The target was a response regulator from Dyadobacter alkalitolerans, possibly a single domain of the full protein, and the binder was a 115-residue nanobody.

Target sequence: MFIKTLLKMHILIAEDDQDDQEIIKLALDRLDVNISLKMVENGQQALDYLSLLADDQLPCMAILDMNMPVMNGLQTLELMNAQQRCKQIPKVIFSTSDSADYKAKSLDHGAVDYVVKPLSLKEFVVCLDKMIDYCRGK

Starting nanobody: QVQLQESGGGLVQAGGSLRLSCAVSGITFSEAALYWYRQAPGKQRELVAIIDNLGRPNYADSAKGRFTISRDNTKNTVYLQMDNLKPEDTAVYYCNALINSRDYWGQGTQVTVSS

Computed backbone of the complex, before any changes:
Amino acid sequence: MFIKTLLKMHILIAEDDQDDQEIIKLALDRLDVNISLKMVENGQQALDYLSLLADDQLPCMAILDMNMPVMNGLQTLELMNAQQRCKQIPKVIFSTSDSADYKAKSLDHGAVDYVVKPLSLKEFVVCLDKMIDYCRGK
Amino acid sequence: QVQLQESGGGLVQAGGSLRLSCAVSGITFSEAALYWYRQAPGKQRELVAIIDNLGRPNYADSAKGRFTISRDNTKNTVYLQMDNLKPEDTAVYYCNALINSRDYWGQGTQVTVSS
Repeated sequence: MFIKTLLKMHILIAEDDQDDQEIIKLALDRLDVNISLKMVENGQQALDYLSLLADDQLPCMAILDMNMPVMNGLQTLELMNAQQRCKQIPKVIFSTSDSADYKAKSLDHGAVDYVVKPLSLKEFVVCLDKMIDYCRGK
Repeated sequence: QVQLQESGGGLVQAGGSLRLSCAVSGITFSEAALYWYRQAPGKQRELVAIIDNLGRPNYADSAKGRFTISRDNTKNTVYLQMDNLKPEDTAVYYCNALINSRDYWGQGTQVTVSS
């Protein structure tokens, strides 16, 4: 049975910007890893997706853009951590801002990391490689 | 290259039924998780149903009891049987697949439910 490999080894990414979605996909291609990406466009879509999954189908981590319409990354982080089944999922906030305040709030609310979005594809590859260690280190 | 092609949409009276199909090529279909989404004018795209590679279905509250997702691995096709349709079900319906480290989308098929 293969569901554990595909669904357990997938990353949930909440990102509303199509250019950022595409860069993330390209960066993962360069890493040549066998980890699937499930893309959603805001925090509400992320929660809806998670709510329809069985516990053994949950993603191995979530990457949450800070700024999204409807429900932003911090709100999403807080609501995931309020649910026991989602609390165990490592959550990284991915933001264009290097604000110390946003970083402190994100970590205080249970993000395992706060990562500033880089400017180039090469830097995205490095960033993603580090972030997906949360799936590798489980 | 991966292609997803939806079909089966159209105009139907309230209370009627439609069966949507999504033919998938360029992947090992039996390993994919398959999804149906819909998007009404002026609204966010919403998840309607999931079927995993083991055939386990899950449904959004708006779909439970009326819609049935299924898959046929011999035809590389995922289906959405929609019964007792309501005007609120009017939307473009999208097929979505998660496989080979990627999230793939079809172009969508229009479903219009008239009162």

Both chains are numbered sequentially, without an antibody numbering scheme. Every structure and binding effect here is a computed estimate that experiments would have to confirm.

The site spanned a target strand, I35 to M39, and the helices and loops around it. The nanobody's CDR3 lay along the strand and reached the target's D29, while CDR2 and framework L47 covered the target's Y49 to Q57 region. Framework Y37 hydrogen-bonded to target K38, and framework R45 paired with target E41.

## Round 1: positions 101 and 103

The first substitutions were S101→T and D103→Q, in CDR3. S101 had hydrogen-bonded to the backbone of target I35, and D103 had formed a salt bridge with target K38. Predicted binding was enhanced, and this variant became the baseline.

T101 rested against target L28 and L37 and hydrogen-bonded to D29, while Q103 bonded to K38 and the M39 backbone. The nanobody's N100 also gained a backbone-to-backbone hydrogen bond with target L37, although its Y35 lost a bond to target Y49. Threonine's extra methyl and glutamine's longer reach plausibly improved the fit along the strand, but their contributions could not be separated.

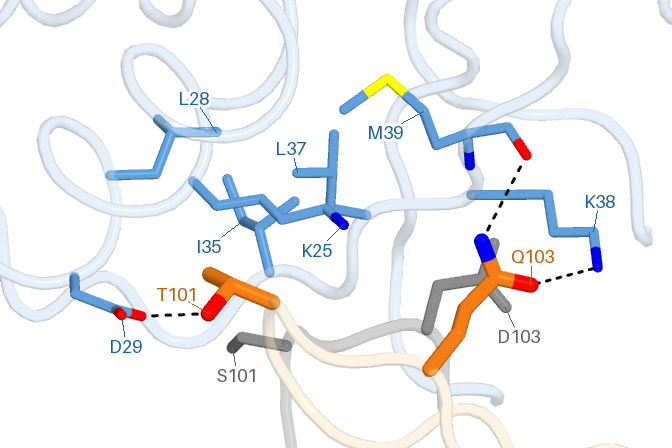
S101→T and D103→Q near target L28, D29, L37, K38 and M39, with old side chains gray, new ones orange and target residues blue. Each close-up shows one of several predicted models, with close polar atoms joined by dashes; the text follows the consensus of the predictions, so the two can differ.

## Round 2: position 35

Y35→D, in CDR1, replaced a ring that lay against target K38 and Y49. It left the nanobody an about equally good binder in the prediction, and the baseline stood.

D35 formed a salt bridge with K38, but the ring's contacts disappeared, as did those of the nanobody's I50 with target Y49 and L52. The charge pair seems to have roughly repaid the lost packing.

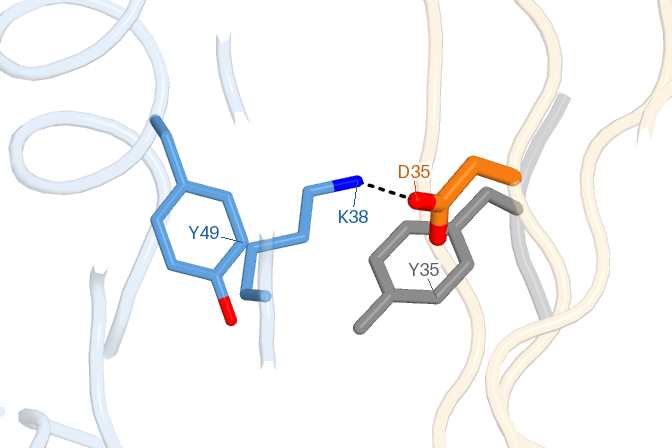
Y35→D beside target K38 and Y49.

## Round 3: positions 54, 102 and 103

This round combined L54→G, R102→D and Q103→H. L54, in CDR2, had touched target T5 and L7, R102 had paired with target E22 and D29, and Q103 had held K38 and M39. With these in place, the modelled target was engaged worse than by the baseline.

The nanobody adopted a different pose, with G54 making no lasting contact, D102 pairing with target K105 and H103 grazing L74 and E78. Reversing a charge beside two acidic residues may have helped dislodge it.

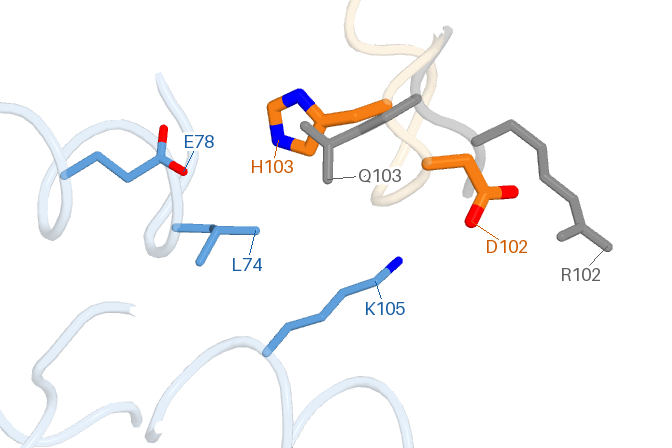
R102→D and Q103→H with target L74, E78 and K105, the baseline superposed on the variant's pose.

## Round 4: positions 53, 54 and 102

Next came N53→K, L54→R and R102→G. N53 had only brushed target L7, L54 had leaned on T5 and L7, and R102 had supplied its two salt bridges. Predicted binding was greatly diminished.

The variant could not be placed reliably, so there were no new contacts to read. It may have suffered from losing the arginine, from added positive charge near the target's lysine-bearing N-terminus, or both.

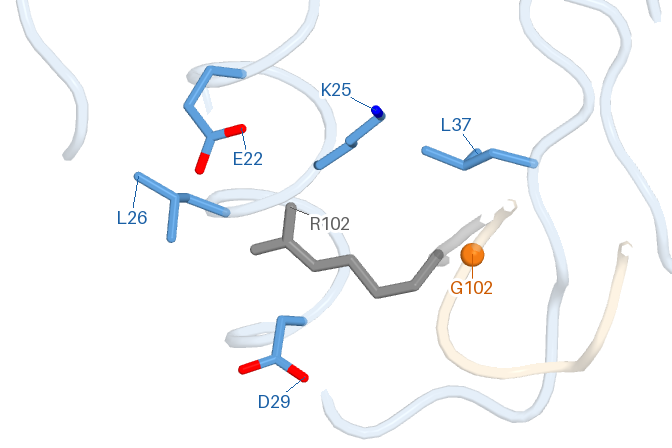
R102→G near target E22, K25 and D29.

## Round 5: positions 54 and 103

L54→I and Q103→S altered the contact with target T5 and L7 and the hydrogen bonds to K38 and M39. They left the nanobody a much weaker predicted binder.

No dependable pose emerged. Serine is probably too short to make both of glutamine's bonds, though isoleucine's branching could also have disturbed CDR2.

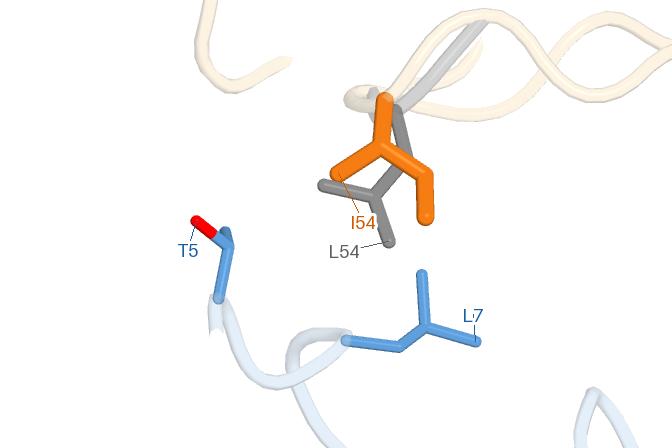
L54→I beside target T5 and L7, the variant superposed on the baseline pose.

## Round 6: positions 50, 56 and 58

I50→L, R56→V and N58→P all fell in CDR2. I50 had covered target Y49 and L52, R56 had paired with target D56, and N58 had hydrogen-bonded to target Q57 and the L52 backbone. With these in place, computed engagement was far worse than the baseline's.

The binding mode was unresolved. Valine cannot form a salt bridge, and proline lacks hydrogen-bond donors and constrains the backbone, so this patch probably lost several supports at once.

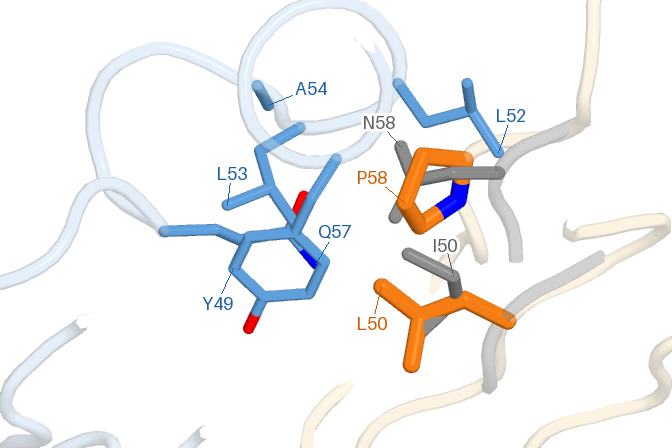
I50→L and N58→P near target Y49, L52 and Q57, the variant superposed on the baseline pose.

## Round 7: position 100

N100→G removed a CDR3 side chain that hydrogen-bonded to target K8, at a residue whose backbone bonded to target L37. Predicted binding improved, and the variant became the baseline.

G100 kept the backbone bond, while CDR2 lost contacts with target T5 and L7. Those contacts do not explain the gain. Glycine may let the loop meet the strand with less strain, since it allows backbone angles that other residues resist.

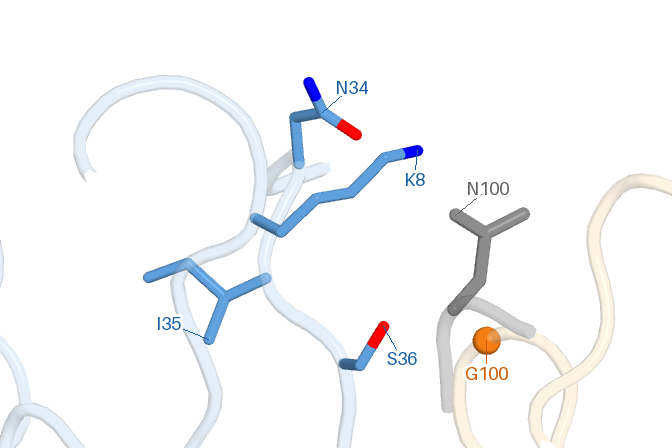
N100→G near target K8, N34, I35 and S36.

## Round 8: positions 35 and 59

Y35→N and Y59→N removed two rings, the first resting on target K38 and the second just skimming target L52. The pair made the nanobody a far weaker binder in the model.

Its placement was uncertain. Asparagine at 35 offers neither tyrosine's surface nor aspartate's charge, which might explain the contrast with round 2, but Y59→N could equally have been responsible.

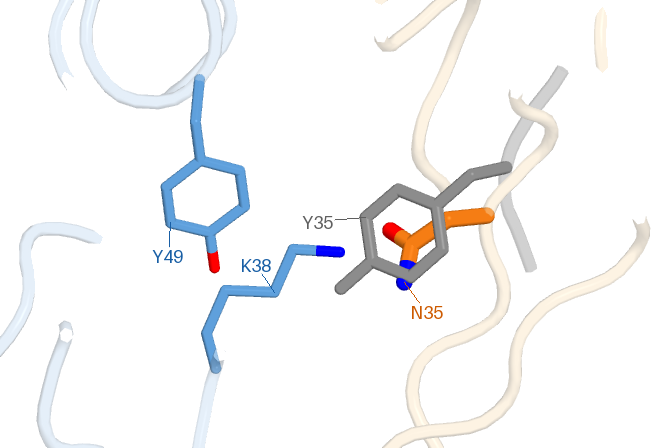
Y35→N beside target K38 and Y49.

## Round 9: positions 100 and 101

G100→Q and T101→E changed the residue bonded to the target's L37 backbone and its neighbour, which touched L37 and bonded to D29. The target was predicted to be engaged less well than by the baseline.

The pose changed, leaving Q100 without a persistent partner and E101 against target N67, near the like-charged D16. In the original pose, glutamate would probably have been repelled by D29, though Q100 may also have contributed.

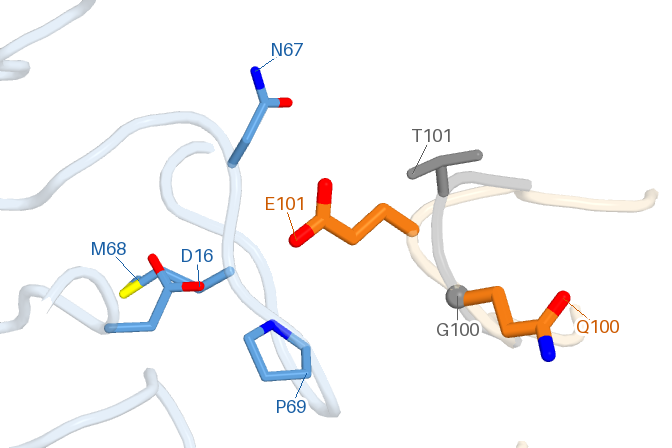
G100→Q and T101→E with target D16, N67, M68 and P69, the baseline superposed on the variant's pose.

## Round 10: positions 98, 102 and 103

L98→I, R102→W and Q103→W were made together in CDR3. L98 had lain against target L37 and K38, R102 had paired with E22 and D29, and Q103 had bonded to K38 and M39. Computed binding fell sharply.

No convincing complex was obtained. Two bulky tryptophans probably suited this charged surface poorly, although the isoleucine's part is unknown.

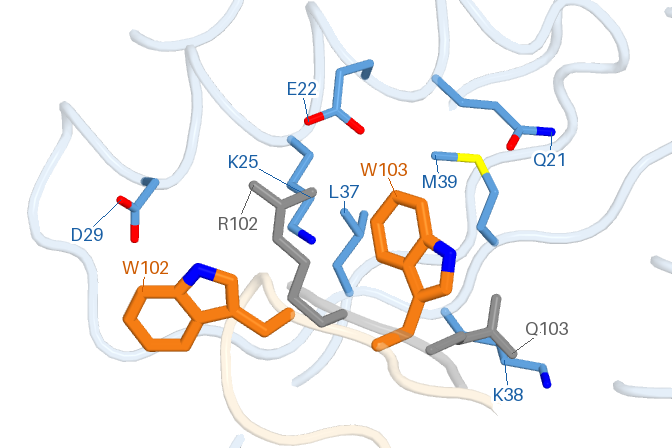
R102→W and Q103→W near target E22, K25, D29, K38 and M39.

## Round 11: positions 52, 54 and 100

This round brought D52→G, L54→F and G100→N. D52 had made glancing contact with target Q57, L54 no longer had a regular partner, and G100 bonded to target L37. The result was a much weaker predicted binder.

The model settled on no trustworthy pose. Restoring N100 reversed round 7, but that asparagine had been compatible with the pose before, so the CDR2 substitutions probably added to the loss.

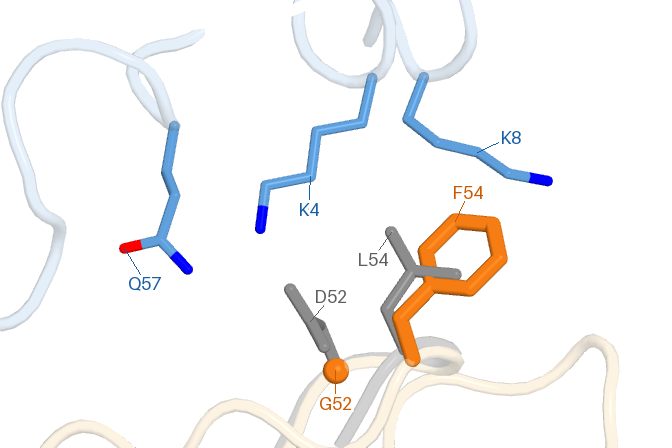
D52→G and L54→F near target K4, K8 and Q57, the variant superposed on the baseline pose.

## Round 12: positions 33, 57 and 98

A33→T in CDR1 and P57→T in CDR2 accompanied L98→Q. Only L98 had consistently touched the target, at L37 and K38. With these in place, modelled engagement was far better than the baseline's, and all three were carried forward.

Q98 hydrogen-bonded to target S36 and the L37 backbone while still lying against L37, and T101 gained contact with target I35. An amide suits the exposed polar groups of a strand, making Q98 the likeliest contributor. Neither new threonine made steady contact, but either could have helped by shaping its loop.

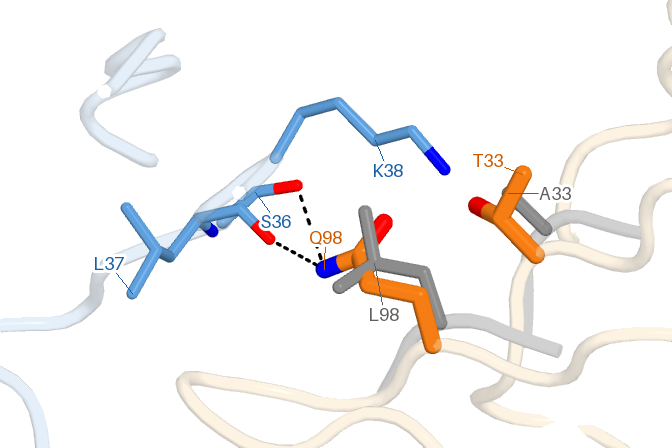
L98→Q and A33→T with target S36, L37 and K38.

## Round 13: positions 35, 59 and 100

Y35→D returned, with Y59→F and G100→S. Y35 had rested on target K38 and Y49, Y59 had skimmed L52, and G100 had bonded to L37. Predicted binding was strongly diminished.

D35 again paired with K38, F59 still skimmed L52, and S100 kept the backbone bond. T101, however, slipped from target I35 and L37 toward L28, and the framework picked up contacts with target Q45 and V70. Since Y35→D had been neutral on an earlier baseline, S100 is a reasonable suspect, though it was not isolated.

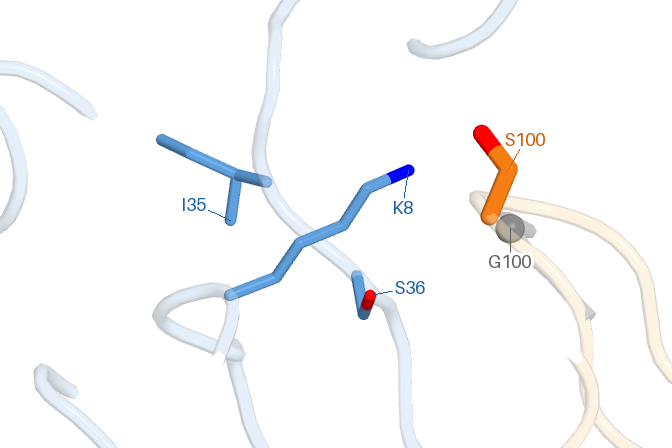
G100→S near target K8, I35 and S36.

## Round 14: positions 100 and 101

G100→S was paired with T101→K. G100 had bonded to target L37, and T101 had nestled among D29, I35 and L37, hydrogen-bonding to D29. The substitutions left a far weaker binder by prediction.

S100 retained the backbone bond. K101 lay along target L28, D29 and L37 and bonded to the V33 backbone, but formed no salt bridge with D29. Lysine may be too long for this niche, or the serine may have strained the loop.

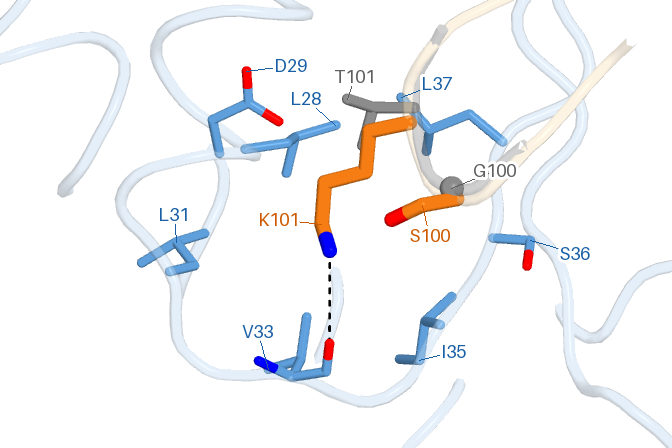
G100→S and T101→K near target L28, D29, V33, I35 and L37.

## Round 15: position 100

G100→Q, on its own, added a side chain where glycine had bonded to target L37 through its backbone. With it in place, predicted engagement was far worse than the baseline's.

The backbone bond survived, but T101 lost contact with target I35. This fits the idea that a side chain at 100 hinders CDR3 from settling against the strand, as the asparagine and serine variants had also suggested.

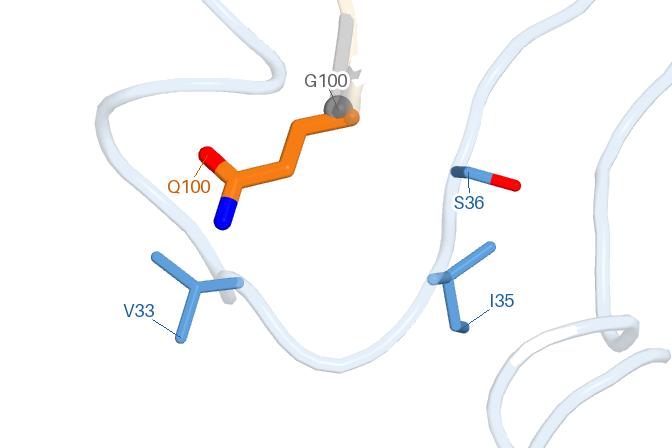
G100→Q near target V33, I35 and S36.

## What this target wants from a binder

The best design came from round 12 and carried A33→T, P57→T, L98→Q, N100→G, S101→T and D103→Q. It was predicted to bind far better than the starting nanobody, with a confidently modelled interface.

Final nanobody: QVQLQESGGGLVQAGGSLRLSCAVSGITFSEATLYWYRQAPGKQRELVAIIDNLGRTNYADSAKGRFTISRDNTKNTVYLQMDNLKPEDTAVYYCNAQIGTRQYWGQGTQVTVSS

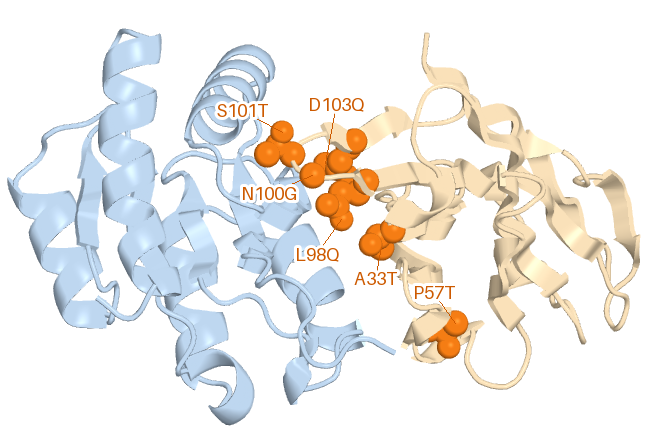
The whole final complex, with the target pale blue, the nanobody pale orange and side chains that differ from the start as orange spheres.

The predictions favor a CDR3 fitted closely to the target's I35 to M39 strand. Glycine at 100, bonding to L37 through its backbone, has the most direct support. Around it, the favored combination has glutamine at 98 for target S36 and L37, a compact threonine at 101 for D29, I35 and L37, and glutamine at 103 for K38 and M39.

Elsewhere, the modelled interface relies on the nanobody's hydrophobic Y35, L47, I50 and A60 around target Y49 and L52, with N58 bonding to the L52 backbone and Q57. The nanobody's Y37 holds target K38, and its R45 and R56 pair with target E41 and D56. Aspartate at 35 was tolerated alone but brought no gain.

The predictions argue against adding a side chain at 100. Less certainly, because these came in combinations, they also disfavor long charged residues at 101, serine or aromatic rings at 103, stripping CDR2 of its polar contacts, and replacing R102, even though that arginine was not among the final design's steady contacts.